The starting design is an antibody Fv modelled against a DUF1318 domain-containing protein from Gammaproteobacteria. All structures here are computer-generated, and the effects on binding are predicted from them rather than measured.

Target sequence: MKKFLVSTFIALLTLSSVTISTASHAQQMTLQQAMDQLQQAKANGWVGEQPNGYLGVVEQTATAQQIAERINEARRQEYTRIAEENDIAVADVELLAGKRAIERSASGHFIKVDGQWRKKP

Starting design: VH: EVQLQQSGAELVRPGSSVKISCKGSGYDFTSYRTNWVKQRPGQGLEWIGQIKPEKGETNYNGKFKGKATLTADKSSSTAYMQLSSLTSEDSAVYFCASDNKKTGHAMQFWGQGTSVTVSS VL: DIVLTQSPASLTVSLGQRATISCRASESVELLGITFMHWYQQKPGQPPKLLIYRASILESGIPARFSGSGSRTDFTLTINPVEADDVATYYCQQSKDKPFTFGGGTKLEIK

This is the structural model for those sequences.
Amino acid sequence: MKKFLVSTFIALLTLSSVTISTASHAQQMTLQQAMDQLQQAKANGWVGEQPNGYLGVVEQTATAQQIAERINEARRQEYTRIAEENDIAVADVELLAGKRAIERSASGHFIKVDGQWRKKP
Amino acid sequence: EVQLQQSGAELVRPGSSVKISCKGSGYDFTSYRTNWVKQRPGQGLEWIGQIKPEKGETNYNGKFKGKATLTADKSSSTAYMQLSSLTSEDSAVYFCASDNKKTGHAMQFWGQGTSVTVSS
Amino acid sequence: DIVLTQSPASLTVSLGQRATISCRASESVELLGITFMHWYQQKPGQPPKLLIYRASILESGIPARFSGSGSRTDFTLTINPVEADDVATYYCQQSKDKPFTFGGGTKLEIK
């Protein structure tokens, strides 16, 4: 049973710790650059957390789109790895991660509730 | 329409072997695991083991190691269980059942069962 | 091995009443917030039929009078109202750890 590895991953869903394991093509933005900008992008209301485990674009700018895209690519890879290691569906990992990400979102950051963006109280 | 069609009843002698088949249709055979379950007359259900058809990977209940051998043929969507060195304790109905990750590995589809009677 | 203890072993109820069947696991059947406990119905001469998976999710085609609840080690199958077609033996089963294990069964009868 690999419960410890999954618990560690849930704590590691903070994006600052995932950068080294996956290199992928950025649309002019690296994963590290997206991670460095993520907290400011959330504070500015550009992106927000969704129940599906992925960032959504709240304000449609090229920068917001690049941040969400790069981080979501890394998240997808990590969710797939965890799902394989624990013999569970990727969708279950995504939903767990989304619930955690919404719970950990700062007051004033956008979260998606019932299909609508709102600021977390 | 999903179906698991098992081979017919077997009447066999002690010490012999039997091979039971389970043919799946109406679902993606390689994305499901095929489980085997034993039920003696008037008794409960006992998991024997499972096979993942993609690579032929098996897991057995330790109680059935050396008794049961699980194989699968992807091209015919058929799983097999061979029972060896049969004794009266092996007289039971044997079910195949398919699970996947989506249901948390609940056994969603069941064959009709194959009766094995070991008679001296 | 995870041992599942069902109670009662036998249950007699009137048509239209509520039936409640308990399953207790010897250790948690939860992993990453996902519960790996399932319920089956079996009538004589038939294979088991999946009723509820992951403790509380109703399988397609199963009437809404069947429901499941519980977490970690303690689980309940509820049939409300009980109908004549529900005469059967009910089994809980865990898929968290191998070997997969079943409860001993609960025979439901109508008086």
């Amino acid at each position: 049973m690999k419960k410890f590895l999954v618990s560690t991953f849930i704590a590691l869903l903070t994006l600052s710790s995932v950068t080294i394991s996956t290199a992928s093509h950025a649309q002019q933005m690296t994963l590290q650059q997206a991670m460095d900008q993520l907290q400011q992008a959330k504070a500015n209301g550009w992106v927000g957390e969704q129940p599906n485990g992925y960032l959504g674009v709240v304000e449609q700018t090229a920068t917001a789109q690049q941040i969400a895209e790069r981080i979501n690519e890394a998240r997808r890879q990590e969710y797939t790895r965890i799902a394989e290691e624990n013999d569970i569906a990727v969708a279950d990992v995504e939903l767990l991660a989304g619930k955690r990400a919404i719970e950990r979102s700062a007051s004033g950051h956008f979260i998606k509730v019932d299909g609508q963006w709102r600021k977390k109280p | 329409e999903v179906q698991l069609q098992q081979s017919g009843a077997e009447l066999v002698r002690p010490g012999s072997s039997v091979k039971i088949s389970c043919k799946g249709s109406g679902y993606d055979f390689t994305s499901y695991r095929t489980n085997w379950v034993k039920q003696r007359p008037g008794q409960g259900l006992e998991w024997i083991g499972q096979i993942k058809p993609e690579k032929g990977e098996t897991n057995y209940n330790g109680k059935f190691k050396g008794k049961a051998t699980l194989t699968a043929d992807k091209s015919s969507s058929t799983a097999y269980m061979q029972l060896s060195s049969l004794t009266s304790e092996d007289s039971a109905v044997y079910f195949c059942a398919s699970d996947n990750k989506k249901t948390g590995h609940a056994m969603q589809f069941w064959g009709q069962g194959t009766s094995v009677t070991v008679s001296s | 091995d995870i041992v599942l203890t069902q109670s009662p072993a036998s249950l007699t109820v009137s048509l239209g009443q509520r039936a409640t069947i308990s399953c207790r696991a010897s250790e948690s059947v939860e992993l990453l917030g996902i519960t790996f406990m399932h319920w089956y119905q079996q009538k004589p001469g038939q294979p088991p039929k999946l009723l509820i998976y992951r403790a509380s999710i109703l399988e397609s085609g199963i009437p809404a009078r069947f429901s499941g609840s519980g977490s970690r080690t303690d689980f309940t199958l509820t049939i409300n109202p009980v109908e004549a077609d529900d005469v059967a033996t009910y089994y809980c089963q865990q898929s968290k750890d191998k070997p997969f294990t079943f409860g001993g069964g609960t025979k439901l009868e109508i008086k």

Binder residues carry H: or L: for the heavy or light chain, and target residues have no prefix. Numbering is sequential along each chain and follows no antibody scheme.

The Fv sits over a short target loop, Asp87 to Ala89, and the helical residues flanking it. H:Arg33 in CDR-H1 and H:Lys101 in CDR-H3 form salt bridges with Asp87. H:Lys101 also lies along the loop, and H:His105 hydrogen-bonds to the Asp87 backbone. In CDR-L1, L:Leu32 rests against Asn86, L:Ile34 against Ile88 and Asp92, and L:Phe36 against Ile88. L:Arg54 in CDR-L2 forms a salt bridge with Asp92. Each trial modifies the best design so far, called the template, and is compared with it.

## Trial 1: L:F100Y

L:F100Y leaves the predicted affinity about the same. Neither phenylalanine nor tyrosine at this CDR-L3 position keeps contact with the target, so the added hydroxyl has no evident partner there. The starting design remains the template.

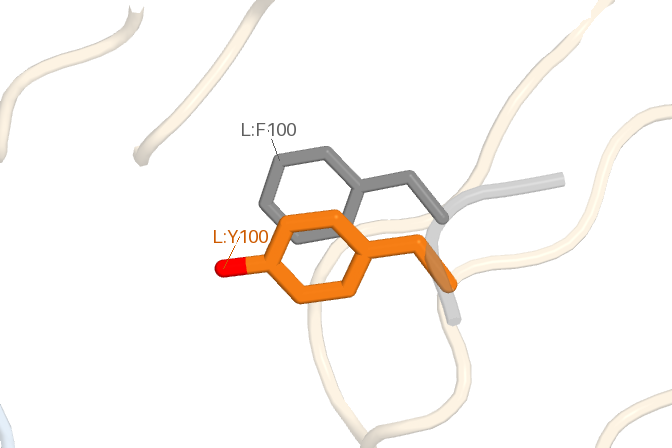
Close-up of L:F100Y, with the old side chain gray and the new one orange; target residues, blue in other close-ups, are too distant to be drawn. The close-ups each come from a single predicted structure, whose polar contacts are dashed; some don't hold up in repeat predictions, and the text doesn't count them.

## Trial 2: H:R33K + L:G33S

H:R33K + L:G33S ranks higher and becomes the template. H:Lys33 preserves the salt bridge that arginine makes with Asp87, using a smaller charged group. L:Ser33 grazes Leu96, where glycine has no lasting target contact. The gain cannot be assigned to either replacement alone.

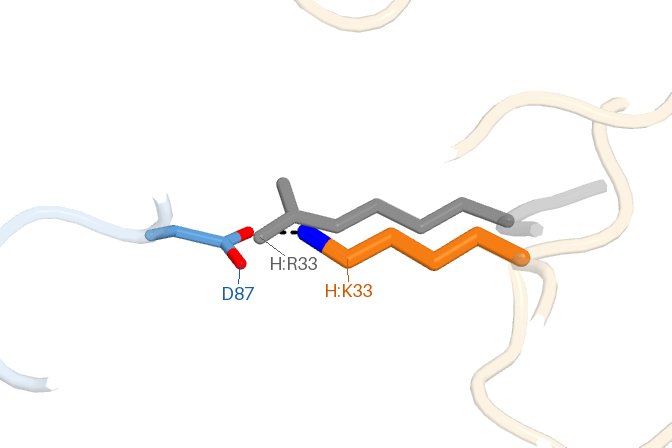
H:R33K with target Asp87.

## Trial 3: H:H105Y

With H:H105Y, predicted affinity decreases sharply, and the template is kept. In the template, H:His105 hydrogen-bonds to the backbone and side chain of Asp87. The variant cannot be placed reliably, so its contacts are unknown. Tyrosine is larger and plausibly cannot reproduce the hydrogen-bonding geometry of the imidazole ring.

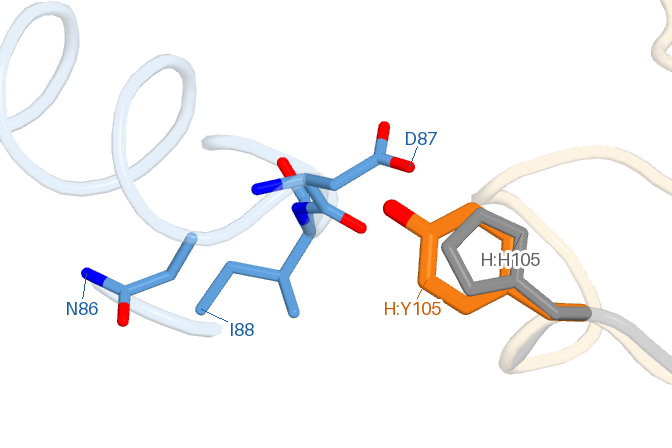
H:H105Y laid onto the template's pose, with target Asn86, Asp87 and Ile88.

## Trial 4: L:L31Y + L:L32F + L:F36Y

L:L31Y + L:L32F + L:F36Y comes out behind in the prediction and is dropped. Where L:Leu31 only brushes Asn86, tyrosine hydrogen-bonds to it and to the Lys2 backbone, and lies against Met1 through Phe4. L:Phe32 keeps leucine's contact with Leu96 but trades Asn86 for Phe9, Ile82 and Ile88. L:Tyr36 leaves Ile88 for Met1, which also gains a backbone hydrogen bond with L:Lys96. Reaching the target's N-terminus apparently does not make up for disturbing the original packing.

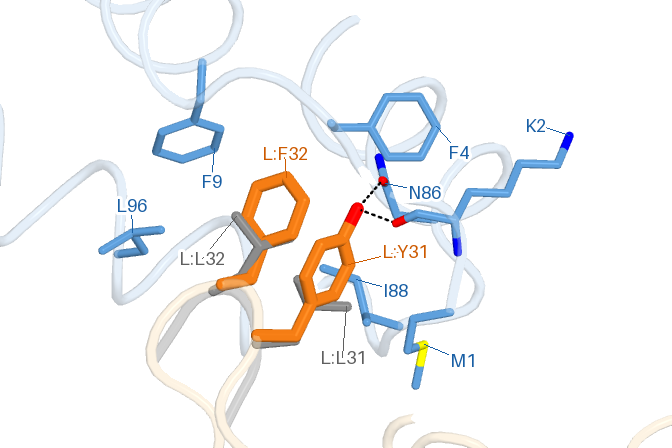
L:L31Y + L:L32F with target Met1, Lys2, Phe4, Phe9, Asn86, Ile88 and Leu96.

## Trial 5: L:I34V + L:F36L

L:I34V + L:F36L ranks about level with the template and is not adopted. L:Val34 retains Asp92 but loses Ile88, and L:Leu36 gives up phenylalanine's contact with Ile88. Meanwhile L:Leu32 reaches Ile88, and H:Lys101 regains an Asp87 salt bridge absent from the current template. These gains may offset the losses.

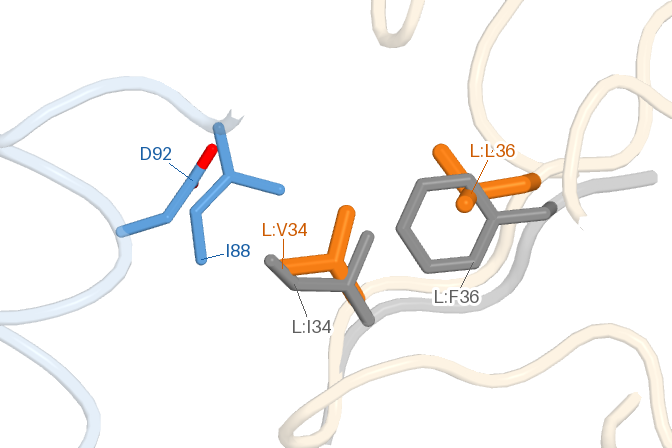
L:I34V + L:F36L with target Ile88 and Asp92.

## Trial 6: L:L32F

On its own, L:L32F is computed to be unfavorable, so leucine stays. L:Leu32 fits against Asn86 and Leu96, whereas the variant yields no dependable binding geometry. A rigid aromatic ring may suit this spot poorly, which would also be consistent with trial 4.

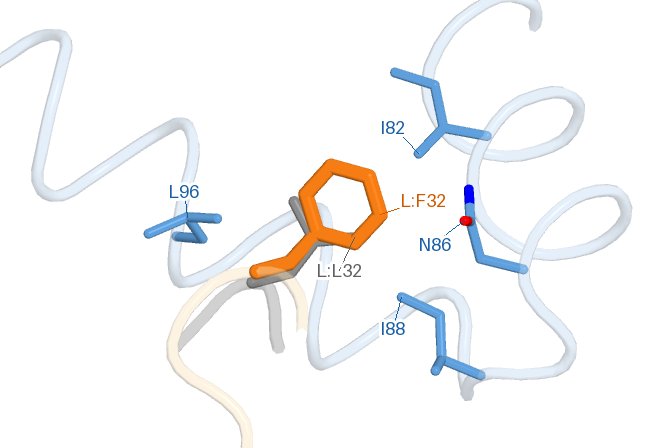
L:L32F with target Ile82, Asn86, Ile88 and Leu96.

## Trial 7: L:L31R

Predicted affinity increases with L:L31R, which is carried forward. Leucine and arginine each only skim Asn86 in this comparison, so the contacts do not explain the gain. A long polar side chain may simply be better suited to the edge of a site with acidic residues.

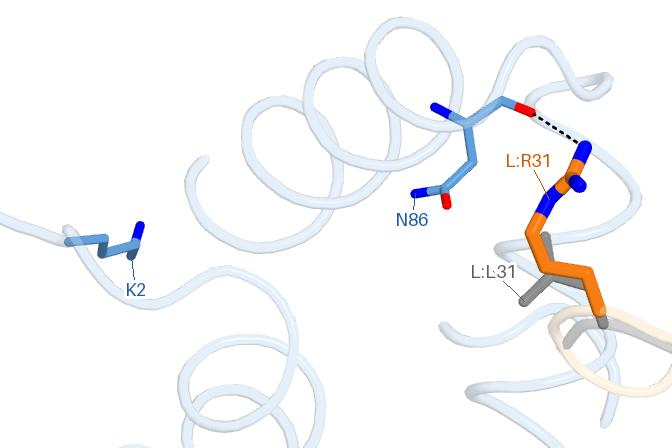
L:L31R with target Lys2 and Asn86.

## Trial 8: L:L32Q

The L:L32Q variant ranks lower and is set aside. Glutamine keeps leucine's contact with Asn86 but loses Leu96, suggesting that the nonpolar contact matters. Together with trial 6, this points to a need for both hydrophobicity and a leucine-like shape.

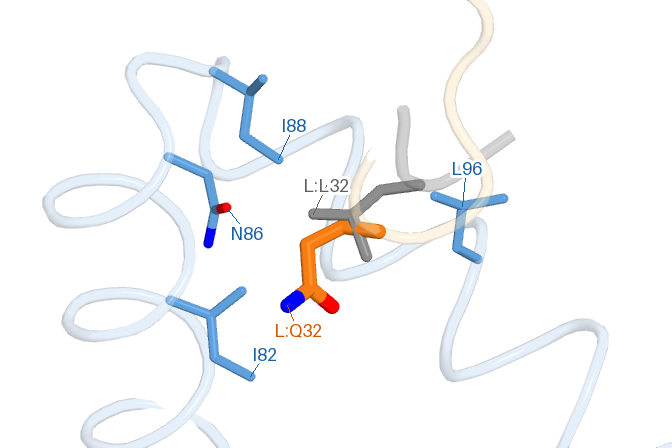
L:L32Q with target Ile82, Asn86, Ile88 and Leu96.

## Trial 9: H:K101R

H:K101R comes out ahead in the prediction and joins the template. Lysine lies along Asp87, Ile88 and Ala89. Arginine preserves that packing, extends it to Glu84, and forms salt bridges with Glu84 and Asp87. Its longer reach and broad guanidinium group probably let it engage these carboxylates together.

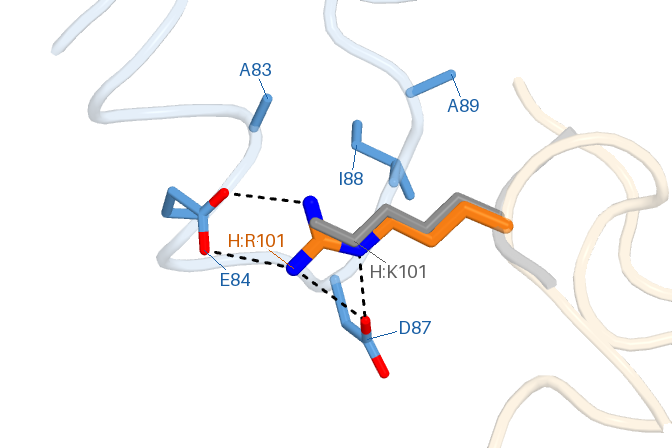
H:K101R with target Ala83, Glu84, Asp87, Ile88 and Ala89.

## Trial 10: L:R31L + L:L32I + L:F36R

Predicted affinity is much lower for L:R31L + L:L32I + L:F36R, and the template stands. In the current template, L:Arg31 hydrogen-bonds to the Asn86 backbone, which a leucine side chain cannot do. L:Ile32 holds Asn86 but loses Leu96. L:Arg36 exchanges phenylalanine's packing against Ile88 for glancing contact with Asn86, Asp87 and Ile88. The first two changes echo trials 7 and 8, although each replacement's share of the loss is unknown.

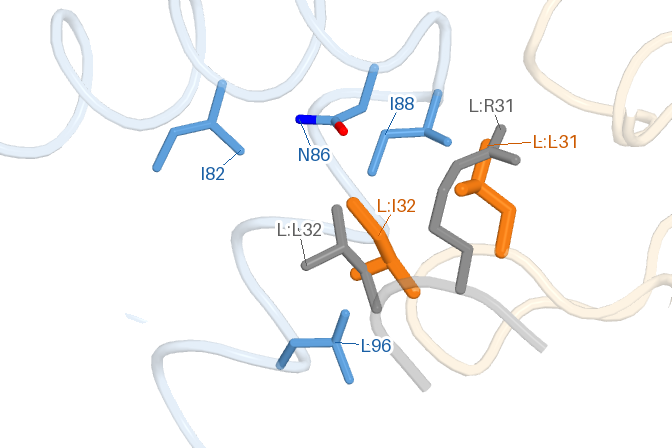
L:R31L + L:L32I with target Ile82, Asn86, Ile88 and Leu96.

## Trial 11: L:F36M

L:F36M is computed to be roughly neutral and is not retained. Methionine meets Ile88 more lightly than phenylalanine does. L:Leu32 shifts from Leu96 to Ile88, and L:Arg31 settles against Asn86, so the loop seems to redistribute its packing without net benefit.

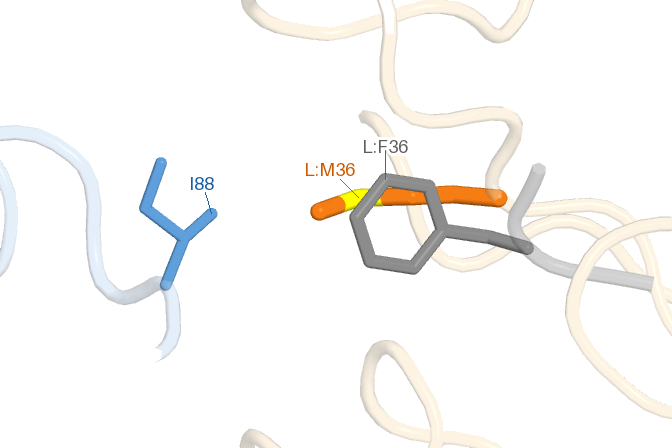
L:F36M with target Ile88.

## Trial 12: H:R101Y + L:R54K

H:R101Y + L:R54K ranks lower, leaving the template unchanged. H:Tyr101 still covers Asp87 to Ala89 but loses contact with Glu84 and, being uncharged, forms no salt bridges. L:Lys54 maintains the salt bridge with Asp92, and H:His105 gains packing against Asp87. The lost charge in CDR-H3 is the likelier cause, though neither replacement is tested alone.

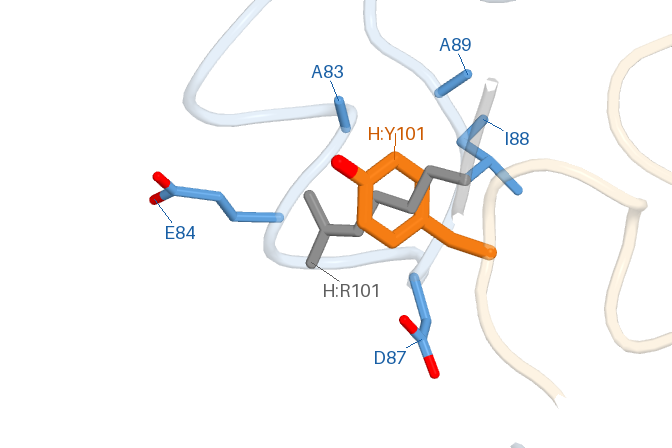
H:R101Y with target Ala83, Glu84, Asp87, Ile88 and Ala89.

## Trial 13: L:R31L + L:S33Y + L:R54Q

L:R31L + L:S33Y + L:R54Q comes out far behind in the prediction and is discarded. Its position on the target is too uncertain to assign contacts. The replacements remove the side chain that hydrogen-bonds to the Asn86 backbone, add bulk where serine grazes Leu96, and neutralize the partner of Asp92. Any of these could contribute.

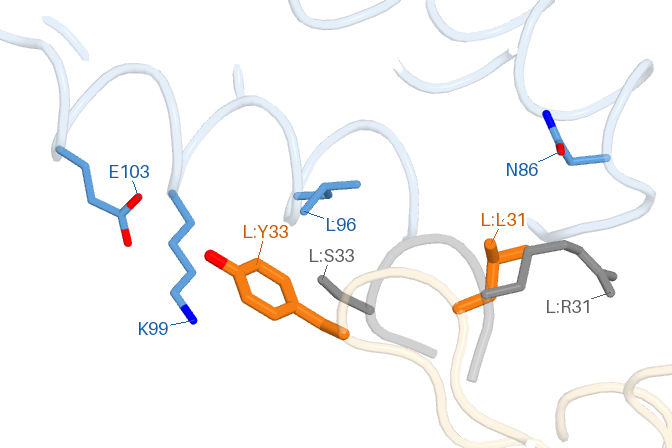
L:R31L + L:S33Y laid onto the template's pose, with target Asn86, Leu96, Lys99 and Glu103.

## Trial 14: H:K102D

Predicted affinity hardly changes with H:K102D, and lysine is kept. H:Lys102 has no persistent target contact, and aspartate only just reaches Ala89. This CDR-H3 position appears peripheral enough to tolerate a charge reversal.

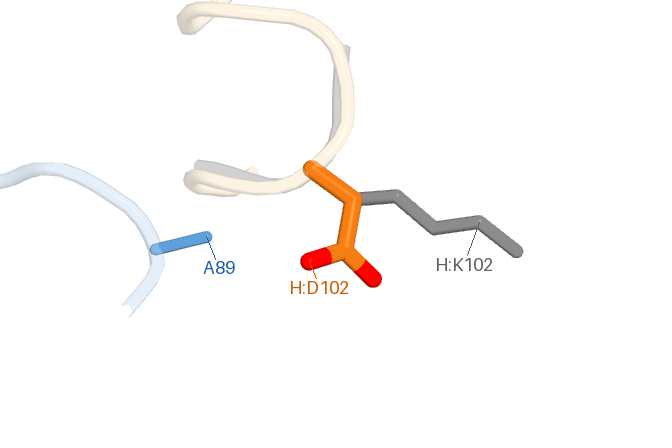
H:K102D with target Ala89.

## Trial 15: L:I34V + L:F36M + L:F100Y

L:I34V + L:F36M + L:F100Y is computed to be favorable and becomes the template. L:Val34 keeps isoleucine's contacts with Ile88 and Asp92. L:Met36 replaces phenylalanine's packing against Ile88 with a light touch on Asp87 and Ile88, while L:Tyr100 stays clear of the target. L:Arg31 now rests against Asn86, and L:Leu32 adds Ile88 without giving up Leu96.

The slimmer side chains may let CDR-L1 settle more closely. However, each replacement has already appeared in a neutral variant (trials 1, 5 and 11), so the benefit may depend on the combination or on the template.

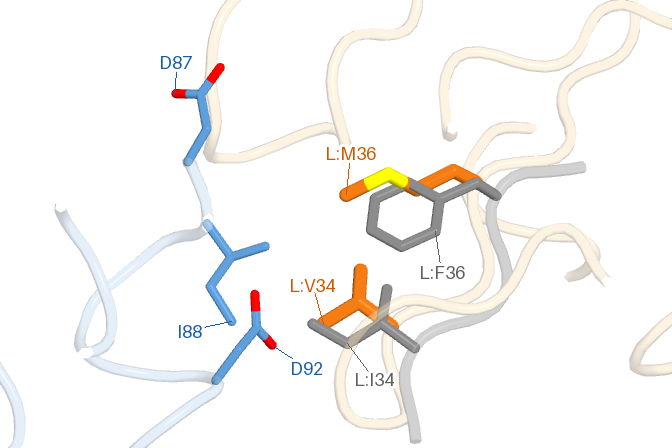
L:I34V + L:F36M with target Asp87, Ile88 and Asp92.

## Trial 16: H:K102D

Made on the updated template, H:K102D again ranks about the same and is not adopted. Aspartate brushes Ala89, where lysine makes no lasting contact, supporting the inference that charge here matters little.

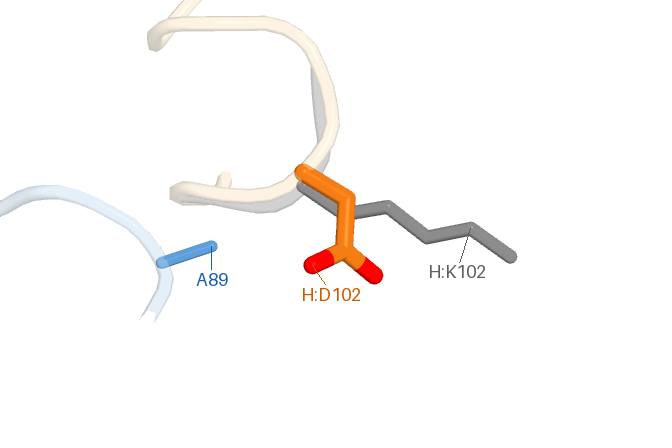
H:K102D beside target Ala89.

## The resulting design

The best design comes from trial 15 and carries H:R33K + H:K101R + L:L31R + L:G33S + L:I34V + L:F36M + L:F100Y. Its predicted affinity is far higher than that of the starting design, and its interface is modelled with moderate confidence.

Final design: VH: EVQLQQSGAELVRPGSSVKISCKGSGYDFTSYKTNWVKQRPGQGLEWIGQIKPEKGETNYNGKFKGKATLTADKSSSTAYMQLSSLTSEDSAVYFCASDNRKTGHAMQFWGQGTSVTVSS VL: DIVLTQSPASLTVSLGQRATISCRASESVERLSVTMMHWYQQKPGQPPKLLIYRASILESGIPARFSGSGSRTDFTLTINPVEADDVATYYCQQSKDKPYTFGGGTKLEIK

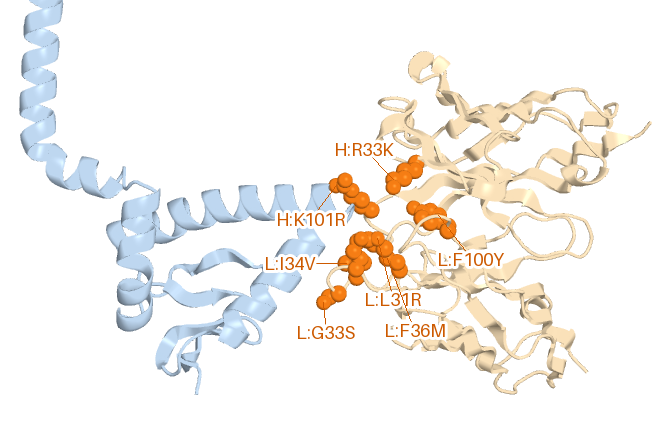
The whole final complex, with the target pale blue, the binder pale orange and side chains that differ from the start as orange spheres.

The predictions favor a binder that meets the target's acidic residues with positive charge and surrounds Ile88 with medium-sized aliphatic side chains. On the heavy chain, this means H:Arg101 spanning Glu84 and Asp87, with H:Lys33 and the hydrogen bonds of H:His105 also holding Asp87. On the light chain, it means L:Arg31 beside Asn86, L:Leu32 across Asn86, Ile88 and Leu96, L:Val34 against Ile88 and Asp92, and a basic residue such as L:Arg54 paired with Asp92. Position L:36 accepts phenylalanine, leucine or methionine in the settings tried, while single replacements at H:102 and L:100 matter little.

The predictions disfavor tyrosine at H:105 and phenylalanine or glutamine at L:32. With less certainty, because these replacements come in combinations, they also argue against removing the charge at H:101 or L:54, placing arginine at L:36, and crowding CDR-L1 with aromatic rings.